The target is the protein component of bacterial ribonuclease P, the enzyme that trims the 5′ end of precursor tRNA. The site is a mostly helical surface, together with neighboring strands and a loop.

Target sequence: MKKNGLPKNLIAKNQSNISNLFINGHRLISQSFDLLYLPDQPKLTVLFAASKHFKTHVKKNEAKRLLRELFRKNKTSIPRNLSIALIAKKQIKKQKFTRLENEFTEMVFSAFR

The starting design, a 75-residue helical minibinder: SDEEALRILLEHLYAENDLLLEEYKKENPGGSEKAEKTVKELKDILKEADKAVDEMDKKKAIEGVKRFLKVLKSN

A model of the two together, with the target as the first chain:
């Protein structure tokens, strides 16, 4: 929703949190995707994005769908008080899903124990 | 890179601004001069931030994002 049923300050707070993540977040780099995170947040917030390599809405949405599935299956290993973004890279479409899970697990272990 | 992160952020903010305008028009078919002016101002701020990223001026791009958020919060 452009949630005209939501207070404007709530909408602005959400966009401020997302902006802070991209501006100030810690970056972890992997072959198939990058992870941005910002700790000490009031709740878990997740954004899925695609790098500029993906030129069309269809390709961007396919890449985001892979990231959503990856997160869904592995989210129990992530702290709850965190803002996080997953950014799909060119190689994500060339990897088996189990390889993506290994990349995710290694990043989470290195960042969050 | 920092430039890539800022471009992804700006793409997100553009999309949110378009959704804001679309929902407002749906609920107010006659329009509101003030609301349309605010959404245009927000879009112009994002255009300036996008240009700053093109010019490799990260500080100016971040300042643009902060202005966008300030206008959004106050309206």
């Amino acid at each position: 929703m452009k949630k005209n049923g939501l207070p404007k300050n709530l909408i602005a707070k959400n966009q401020s949190n997302i902006s802070n993540l991209f501006i100030n977040g810690h970056r972890l780099i992997s072959q198939s995707f990058d992870l941005l995170y910002l700790p000490d947040q009031p709740k878990l917030t997740v954004l899925f994005a695609a790098s500029k390599h993906f030129k069309t809405h269809v390709k961007k949405n396919e890449a985001k769908r892979l990231l959503r599935e990856l997160f869904r299956k592995n989210k129990t290993s992530i702290p709850r008080n965190l803002s996080i973004a997953l950014i799909a890279k060119k190689q994500i479409k060339k990897q088996k899903f189990t390889r993506l899970e290994n990349e995710f697990t290694e990043m989470v272990f290195s960042a969050f124990r | 890179s920092d430039e890539e992160a800022l471009r992804i952020l700006l793409e997100h903010l553009y999309a949110e601004n378009d959704l804001l305008l679309e929902e407002y028009k749906k609920e107010n078919p006659g329009g509101s001069e003030k609301a349309e002016k605010t959404v245009k101002e927000l879009k112009d701020i994002l255009k300036e931030a996008d240009k700053a990223v093109d010019e490799m001026d990260k500080k100016k791009a971040i300042e643009g994002v902060k202005r966008f958020l300030k206008v959004l919060k106050s309206n």

Every structure and every effect on binding described here is a computational prediction, not a measurement.

In the starting complex, binder helix 1 lays I8 and L9 on a hydrophobic patch formed by target I18, F22, I23 and I87. Binder H12 hydrogen-bonds to target Q15, while binder E4 and E11 form salt bridges with target R27 and K60, respectively. From helix 3, binder I62 meets target I23, and binder L69, L72 and K73 cover target A12, Q15 and S16. Each variant is made from, and compared with, the best design so far, which we call the template.

## Variant 1: K73H

Binder K73, near the end of helix 3, rests against target A12. After K73H, the binder is predicted to hold the target more loosely than the template does. The histidine keeps that contact and adds a hydrogen bond to target S16, but the bond from binder H12 to target Q15 disappears. The exchange is probably a poor one, and lysine stays.

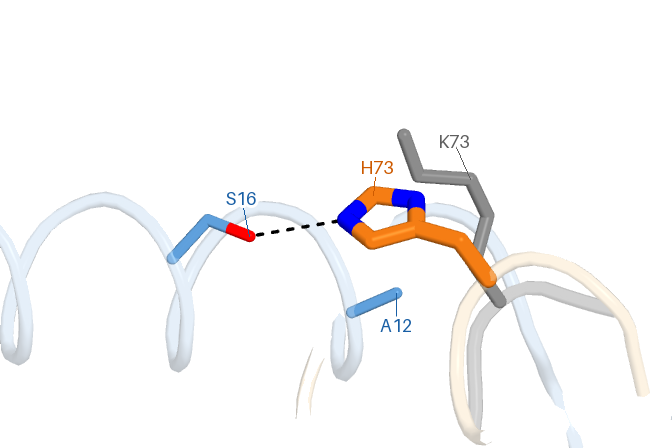
K73H beside target A12 and S16, with the old side chain in gray, the new one in orange and target residues in blue. Only one of the repeated predictions is pictured each time, with dashes for its possible hydrogen bonds; the text counts only contacts that most of the models share.

## Variant 2: A5Y

Binder A5, in helix 1, only grazes target F22 and R27. With A5Y introduced, the predicted affinity rises. The tyrosine lies against R27, L36 and I87 on the target's strands and hydrogen-bonds to target D34. Its ring likely covers surface that a methyl group cannot reach, while its hydroxyl suits the carboxylate. A5Y joins the template.

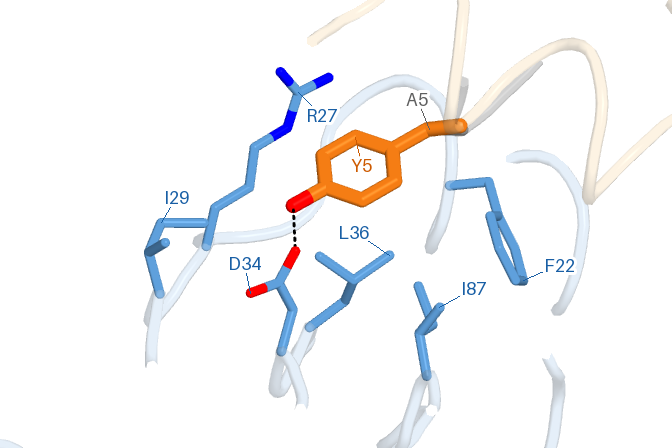
A5Y among target F22, R27, I29, D34, L36 and I87.

## Variant 3: L69Q

Binder L69, in helix 3, sits against target Q15 and S16. For L69Q, the computed verdict on binding is unfavorable. The glutamine hydrogen-bonds to target S19, but binder H12 loses its hydrogen bond to target Q15, as does binder E16, which makes one in the current template. The leucine may help hold Q15 in place for these partners, and it is retained.

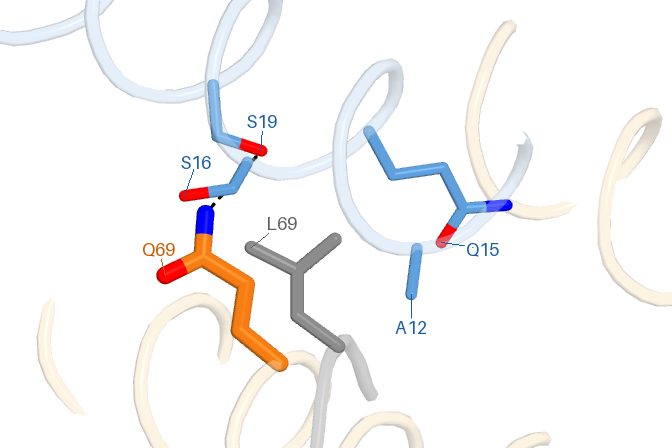
L69Q with target A12, Q15, S16 and S19.

## Variant 4: L13R

Binder L13, in helix 1, makes only glancing contact with target Q15 and S19. After L13R, the modelled grip on the target is far looser than the template's. The binder cannot be placed reliably, so there are no new contacts to interpret. A long, charged side chain may fit badly where leucine sits, and the mutation is dropped.

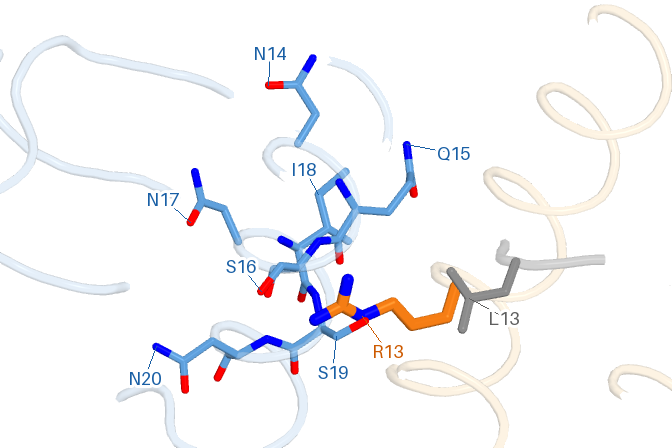
L13R, laid onto the template's pose, near target N14, Q15, S16, N17, I18, S19 and N20.

## Variant 5: E16D

Binder E16, in helix 1, leans on target Q15 and hydrogen-bonds to it. With E16D, the computed affinity falls. Aspartate still touches Q15 but makes no hydrogen bond, and binder H12 loses its own bond to that residue. Since the charge is unchanged, the shorter reach probably unsettles this polar cluster. The template keeps glutamate.

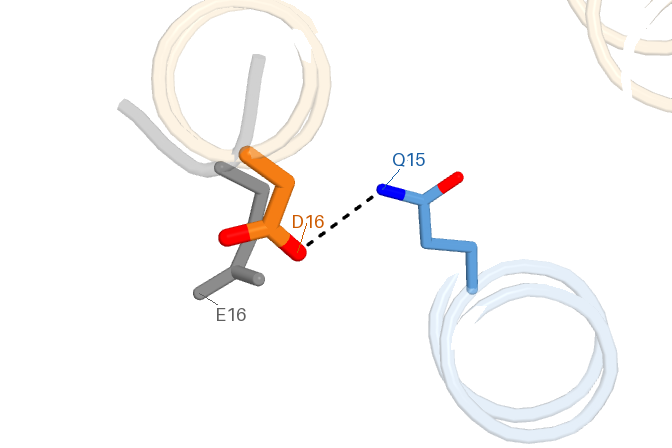
E16D next to target Q15.

## Variant 6: V65H

Binder V65, in helix 3, brushes target S19 and I23. The predicted effect of V65H on binding is strongly unfavorable. The histidine presses on target Q15, and binder H12 loses its bond to Q15 while gaining contact with target L47. Binder L69 and L72 also lose touch with target S16 and A12, respectively. The larger ring seems to crowd its neighbors out of position, and valine stays.

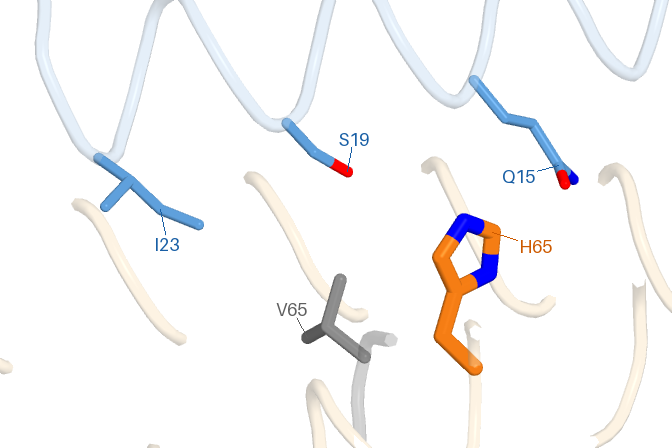
V65H with target Q15, S19 and I23.

## Variant 7: L69F

Here binder L69, which covers target Q15 and S16, becomes aromatic. After L69F, the binder is expected to hold on far more loosely than the template. The ring meets target Q15 and S19, and the binder shifts. Binder H12, L20 and T38 pick up target L47, P7 and L6, respectively, but binder L9 leaves target I23, and neither H12 nor E16 of the binder still bonds to Q15. Phenylalanine is probably too bulky here, and it is not kept.

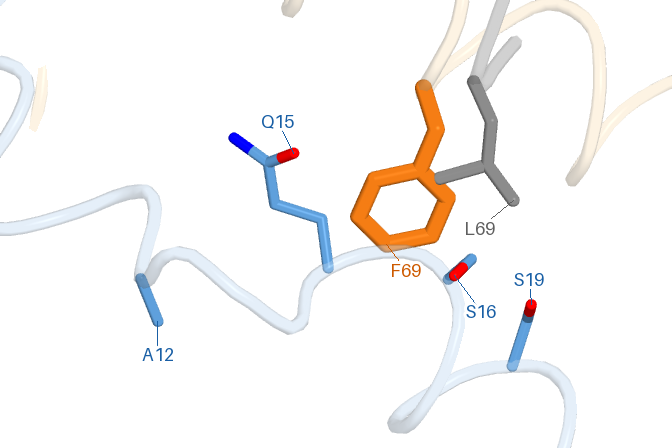
L69F with target A12, Q15, S16 and S19.

## Variant 8: L69T

The same leucine over target Q15 and S16 now gives way to a small, polar residue. With L69T, the predicted affinity drops. Threonine touches S16 and hydrogen-bonds to Q15, which gains contact with binder F68 but loses its bonds to binder H12 and E16. The mutations at this position suggest that leucine's size and nonpolar character both matter, and it remains.

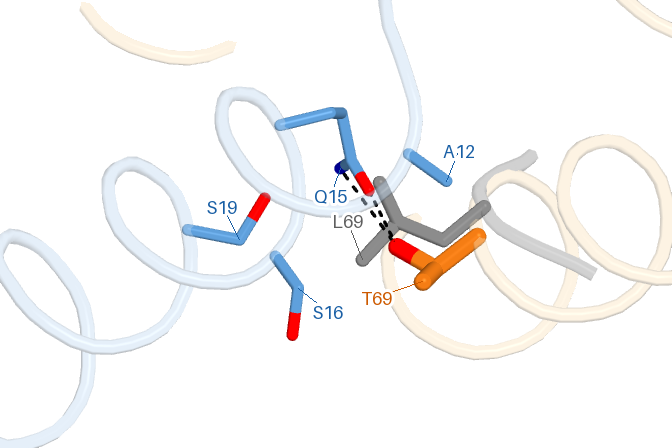
L69T with target A12, Q15, S16 and S19.

## Variant 9: E16F

Binder E16, a hydrogen-bond partner of target Q15, trades its carboxylate for a ring. For E16F, the computed verdict is neutral. The binder adopts a different pose, with the phenylalanine on target I18, S19 and F22. Hydrophobic contact there may offset the lost polar one, but this says little about how a ring would fare in the original pose. The template is unchanged.

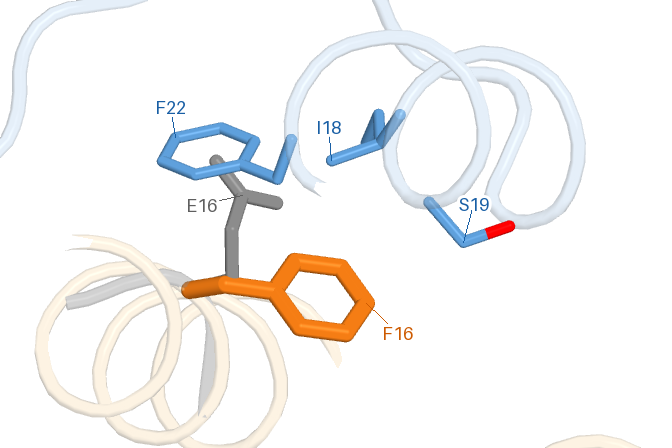
E16F, with the old binder laid onto the new pose, near target I18, S19 and F22.

## Variant 10: Y24R

Binder Y24, late in helix 1, has no lasting contact with the target. After Y24R, the binder is predicted to hold on more tightly than the template does. The arginine lies near target K8, another positive charge, and binder E16 loses its hydrogen bond to target Q15. Neither change would normally help, so the contacts do not explain the gain. Y24R is carried forward with A5Y.

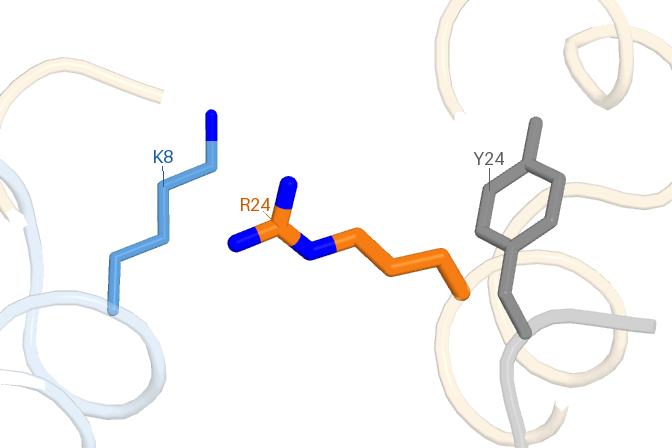
Y24R near target K8.

## Variant 11: K73A

Binder K73, resting on target A12, is cut back to a methyl group. With K73A, the modelled affinity holds steady. Alanine only skims target N9 and A12, so the lysine's contact appears dispensable. The cost of K73H therefore likely comes from adding histidine rather than from removing lysine. K73 stays.

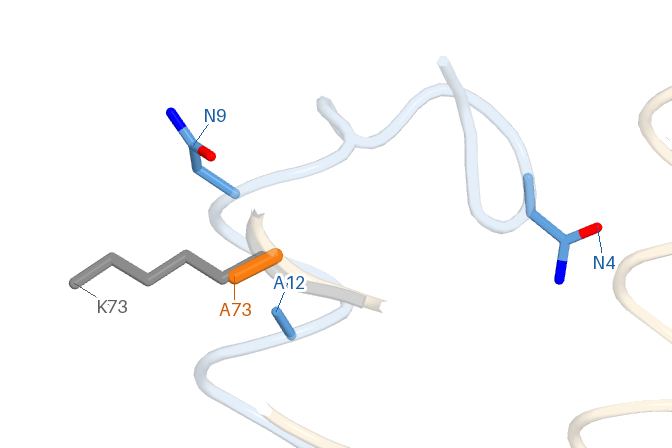
K73A with target N4, N9 and A12.

## Variant 12: L13K

Binder L13, in light contact with target Q15 and S19, becomes lysine. The binding prediction for L13K is unfavorable. The lysine hydrogen-bonds to S19 and to both the backbone and side chain of Q15. However, binder H12 loses its bond to Q15, and binder K73 leaves target A12. The new bonds apparently fail to repay this disruption and the cost of taking a charge out of water. Leucine is retained.

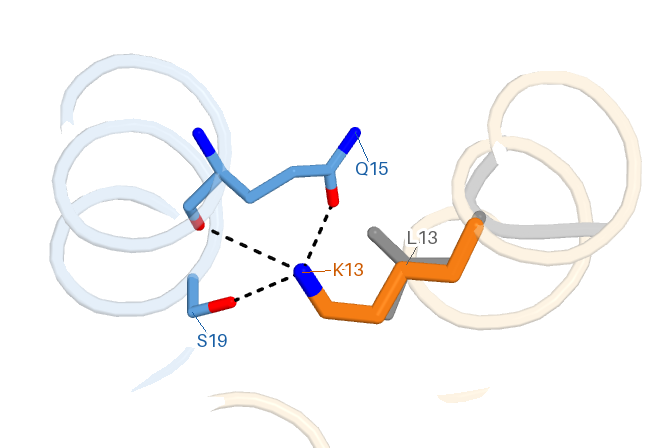
L13K beside target Q15 and S19.

## Variant 13: A15E

Binder A15, in helix 1, has no consistent partner on the target. After A15E, the binder is expected to hold on about as tightly as the template. The glutamate just reaches target K64, and although the charges are complementary, the contact is probably too marginal to matter. The mutation is not adopted.

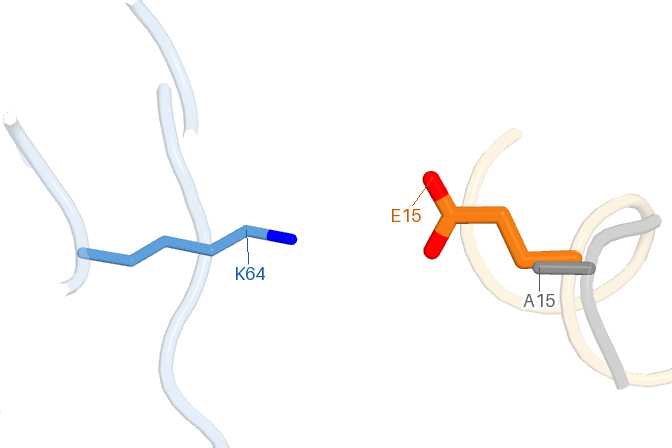
A15E near target K64.

## Variant 14: S74A

Binder S74, at the end of helix 3, makes no stable contact with the target. With S74A, the computed affinity is essentially unchanged. The alanine's backbone hydrogen-bonds to target K8, but a bond so near the chain's end may be too exposed to add much. Serine stays.

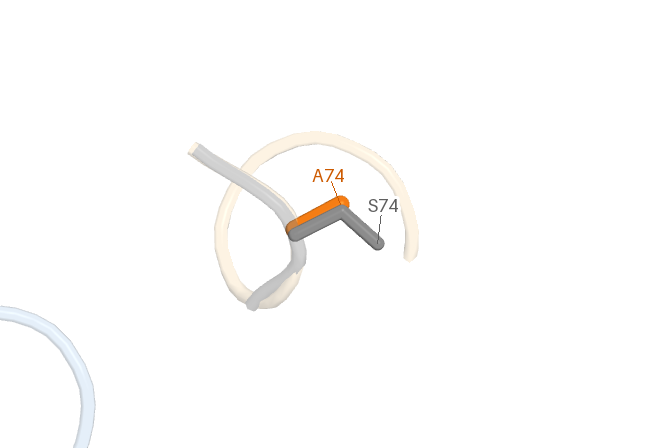
S74A, with no target residue close enough to be drawn.

## Variant 15: M56G

Binder M56 lies in a loop and does not engage the target. For M56G, the predicted effect on binding is neutral. Glycine finds no partner either, and distance from the interface is the likely reason that so large a change in side chain is tolerated. The template keeps methionine.

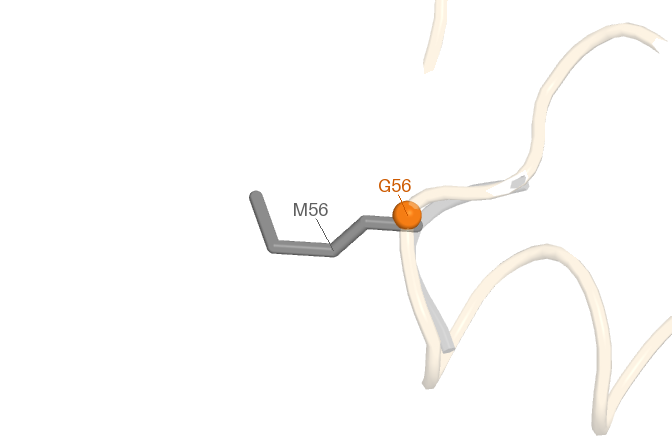
M56G, with no target residue near enough to appear.

## Variant 16: L13I

Binder L13, which grazes target Q15 and S19, is replaced by its isomer. After L13I, the modelled hold on the target is far looser than the template's. Isoleucine grazes the same residues and binder L20 gains contact with target I11, but binder H12 loses its bond to Q15 and binder K73 leaves target A12. Charge alone therefore cannot account for the results at position 13. Leucine's particular shape may set how the surrounding side chains fit together, and it stays.

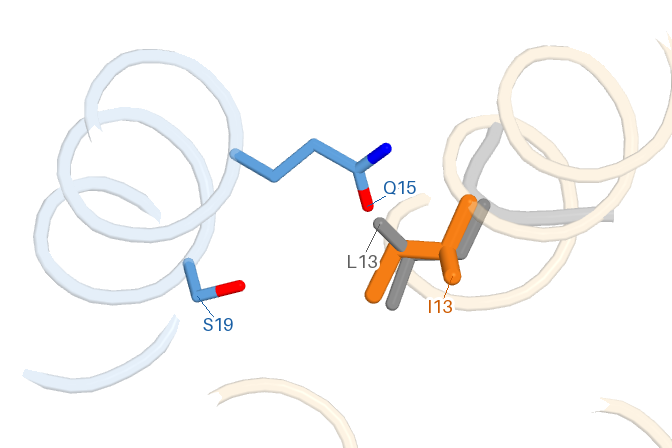
L13I beside target Q15 and S19.

## Variant 17: Y5R

Binder Y5 lies on target R27, L36 and I87 and hydrogen-bonds to target D34. With Y5R, the predicted affinity falls sharply. The arginine rests on target F22, bonds to the backbone of target F22 and G25, and brings its positive charge close to R27. The binder shifts, so that its L6, H12 and L69 reach target I23, L47 and I18, respectively. Meanwhile, binder L9 leaves target S19 and I23, and the template's salt bridge from binder D2 to R27 breaks. Repulsion and the missing ring probably both contribute, and tyrosine is kept.

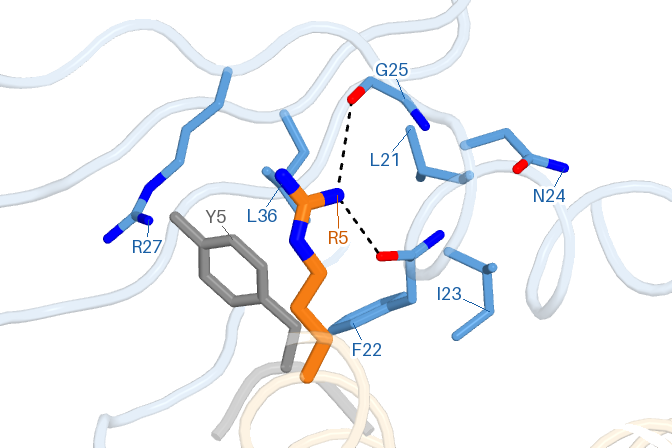
Y5R among target L21, F22, I23, N24, G25, R27 and L36.

## What this target wants from a binder

The best design overall is variant 10, which carries A5Y and Y24R. It is predicted to bind far better than the starting design, and its interface is modelled with confidence.

Final sequence: SDEEYLRILLEHLYAENDLLLEERKKENPGGSEKAEKTVKELKDILKEADKAVDEMDKKKAIEGVKRFLKVLKSN

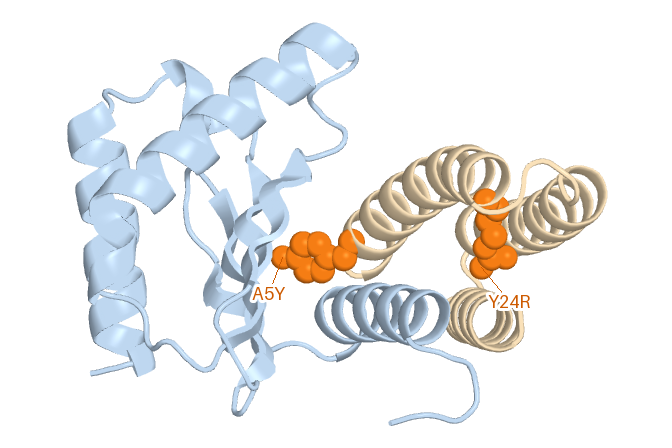
The whole final complex, with the target in pale blue, the binder in pale orange and the side chains introduced by A5Y and Y24R as orange spheres.

The predictions favor a tyrosine at binder position 5, with its ring on the target's strands and its hydroxyl at target D34. They disfavor arginine there, beside target R27, yet prefer it to tyrosine at binder position 24 for reasons that remain unclear. The binder's nonpolar I8, L9 and I62 cover the hydrophobic patch, its L72 lies over target I11, A12 and Q15, and its acidic D2 and E11 pair with target R27 and K60. These roles rest on the modelled structure alone, since none of these residues is mutated.

Around target Q15, the predictions favor keeping the binder's existing side chains: leucine at 13 and 69, a compact valine at 65, and glutamate rather than aspartate at 16. Every variant seen to lose the hydrogen bond from binder H12 to Q15 has weaker predicted binding, although no mutation isolates that bond. By contrast, binder positions 15, 56 and 74 tolerate the changes tried, and position 73 accepts alanine but not histidine. The changes to avoid, by these predictions, are added bulk, altered branching or competing polar groups at binder positions 13, 65 and 69, even when they create new contacts.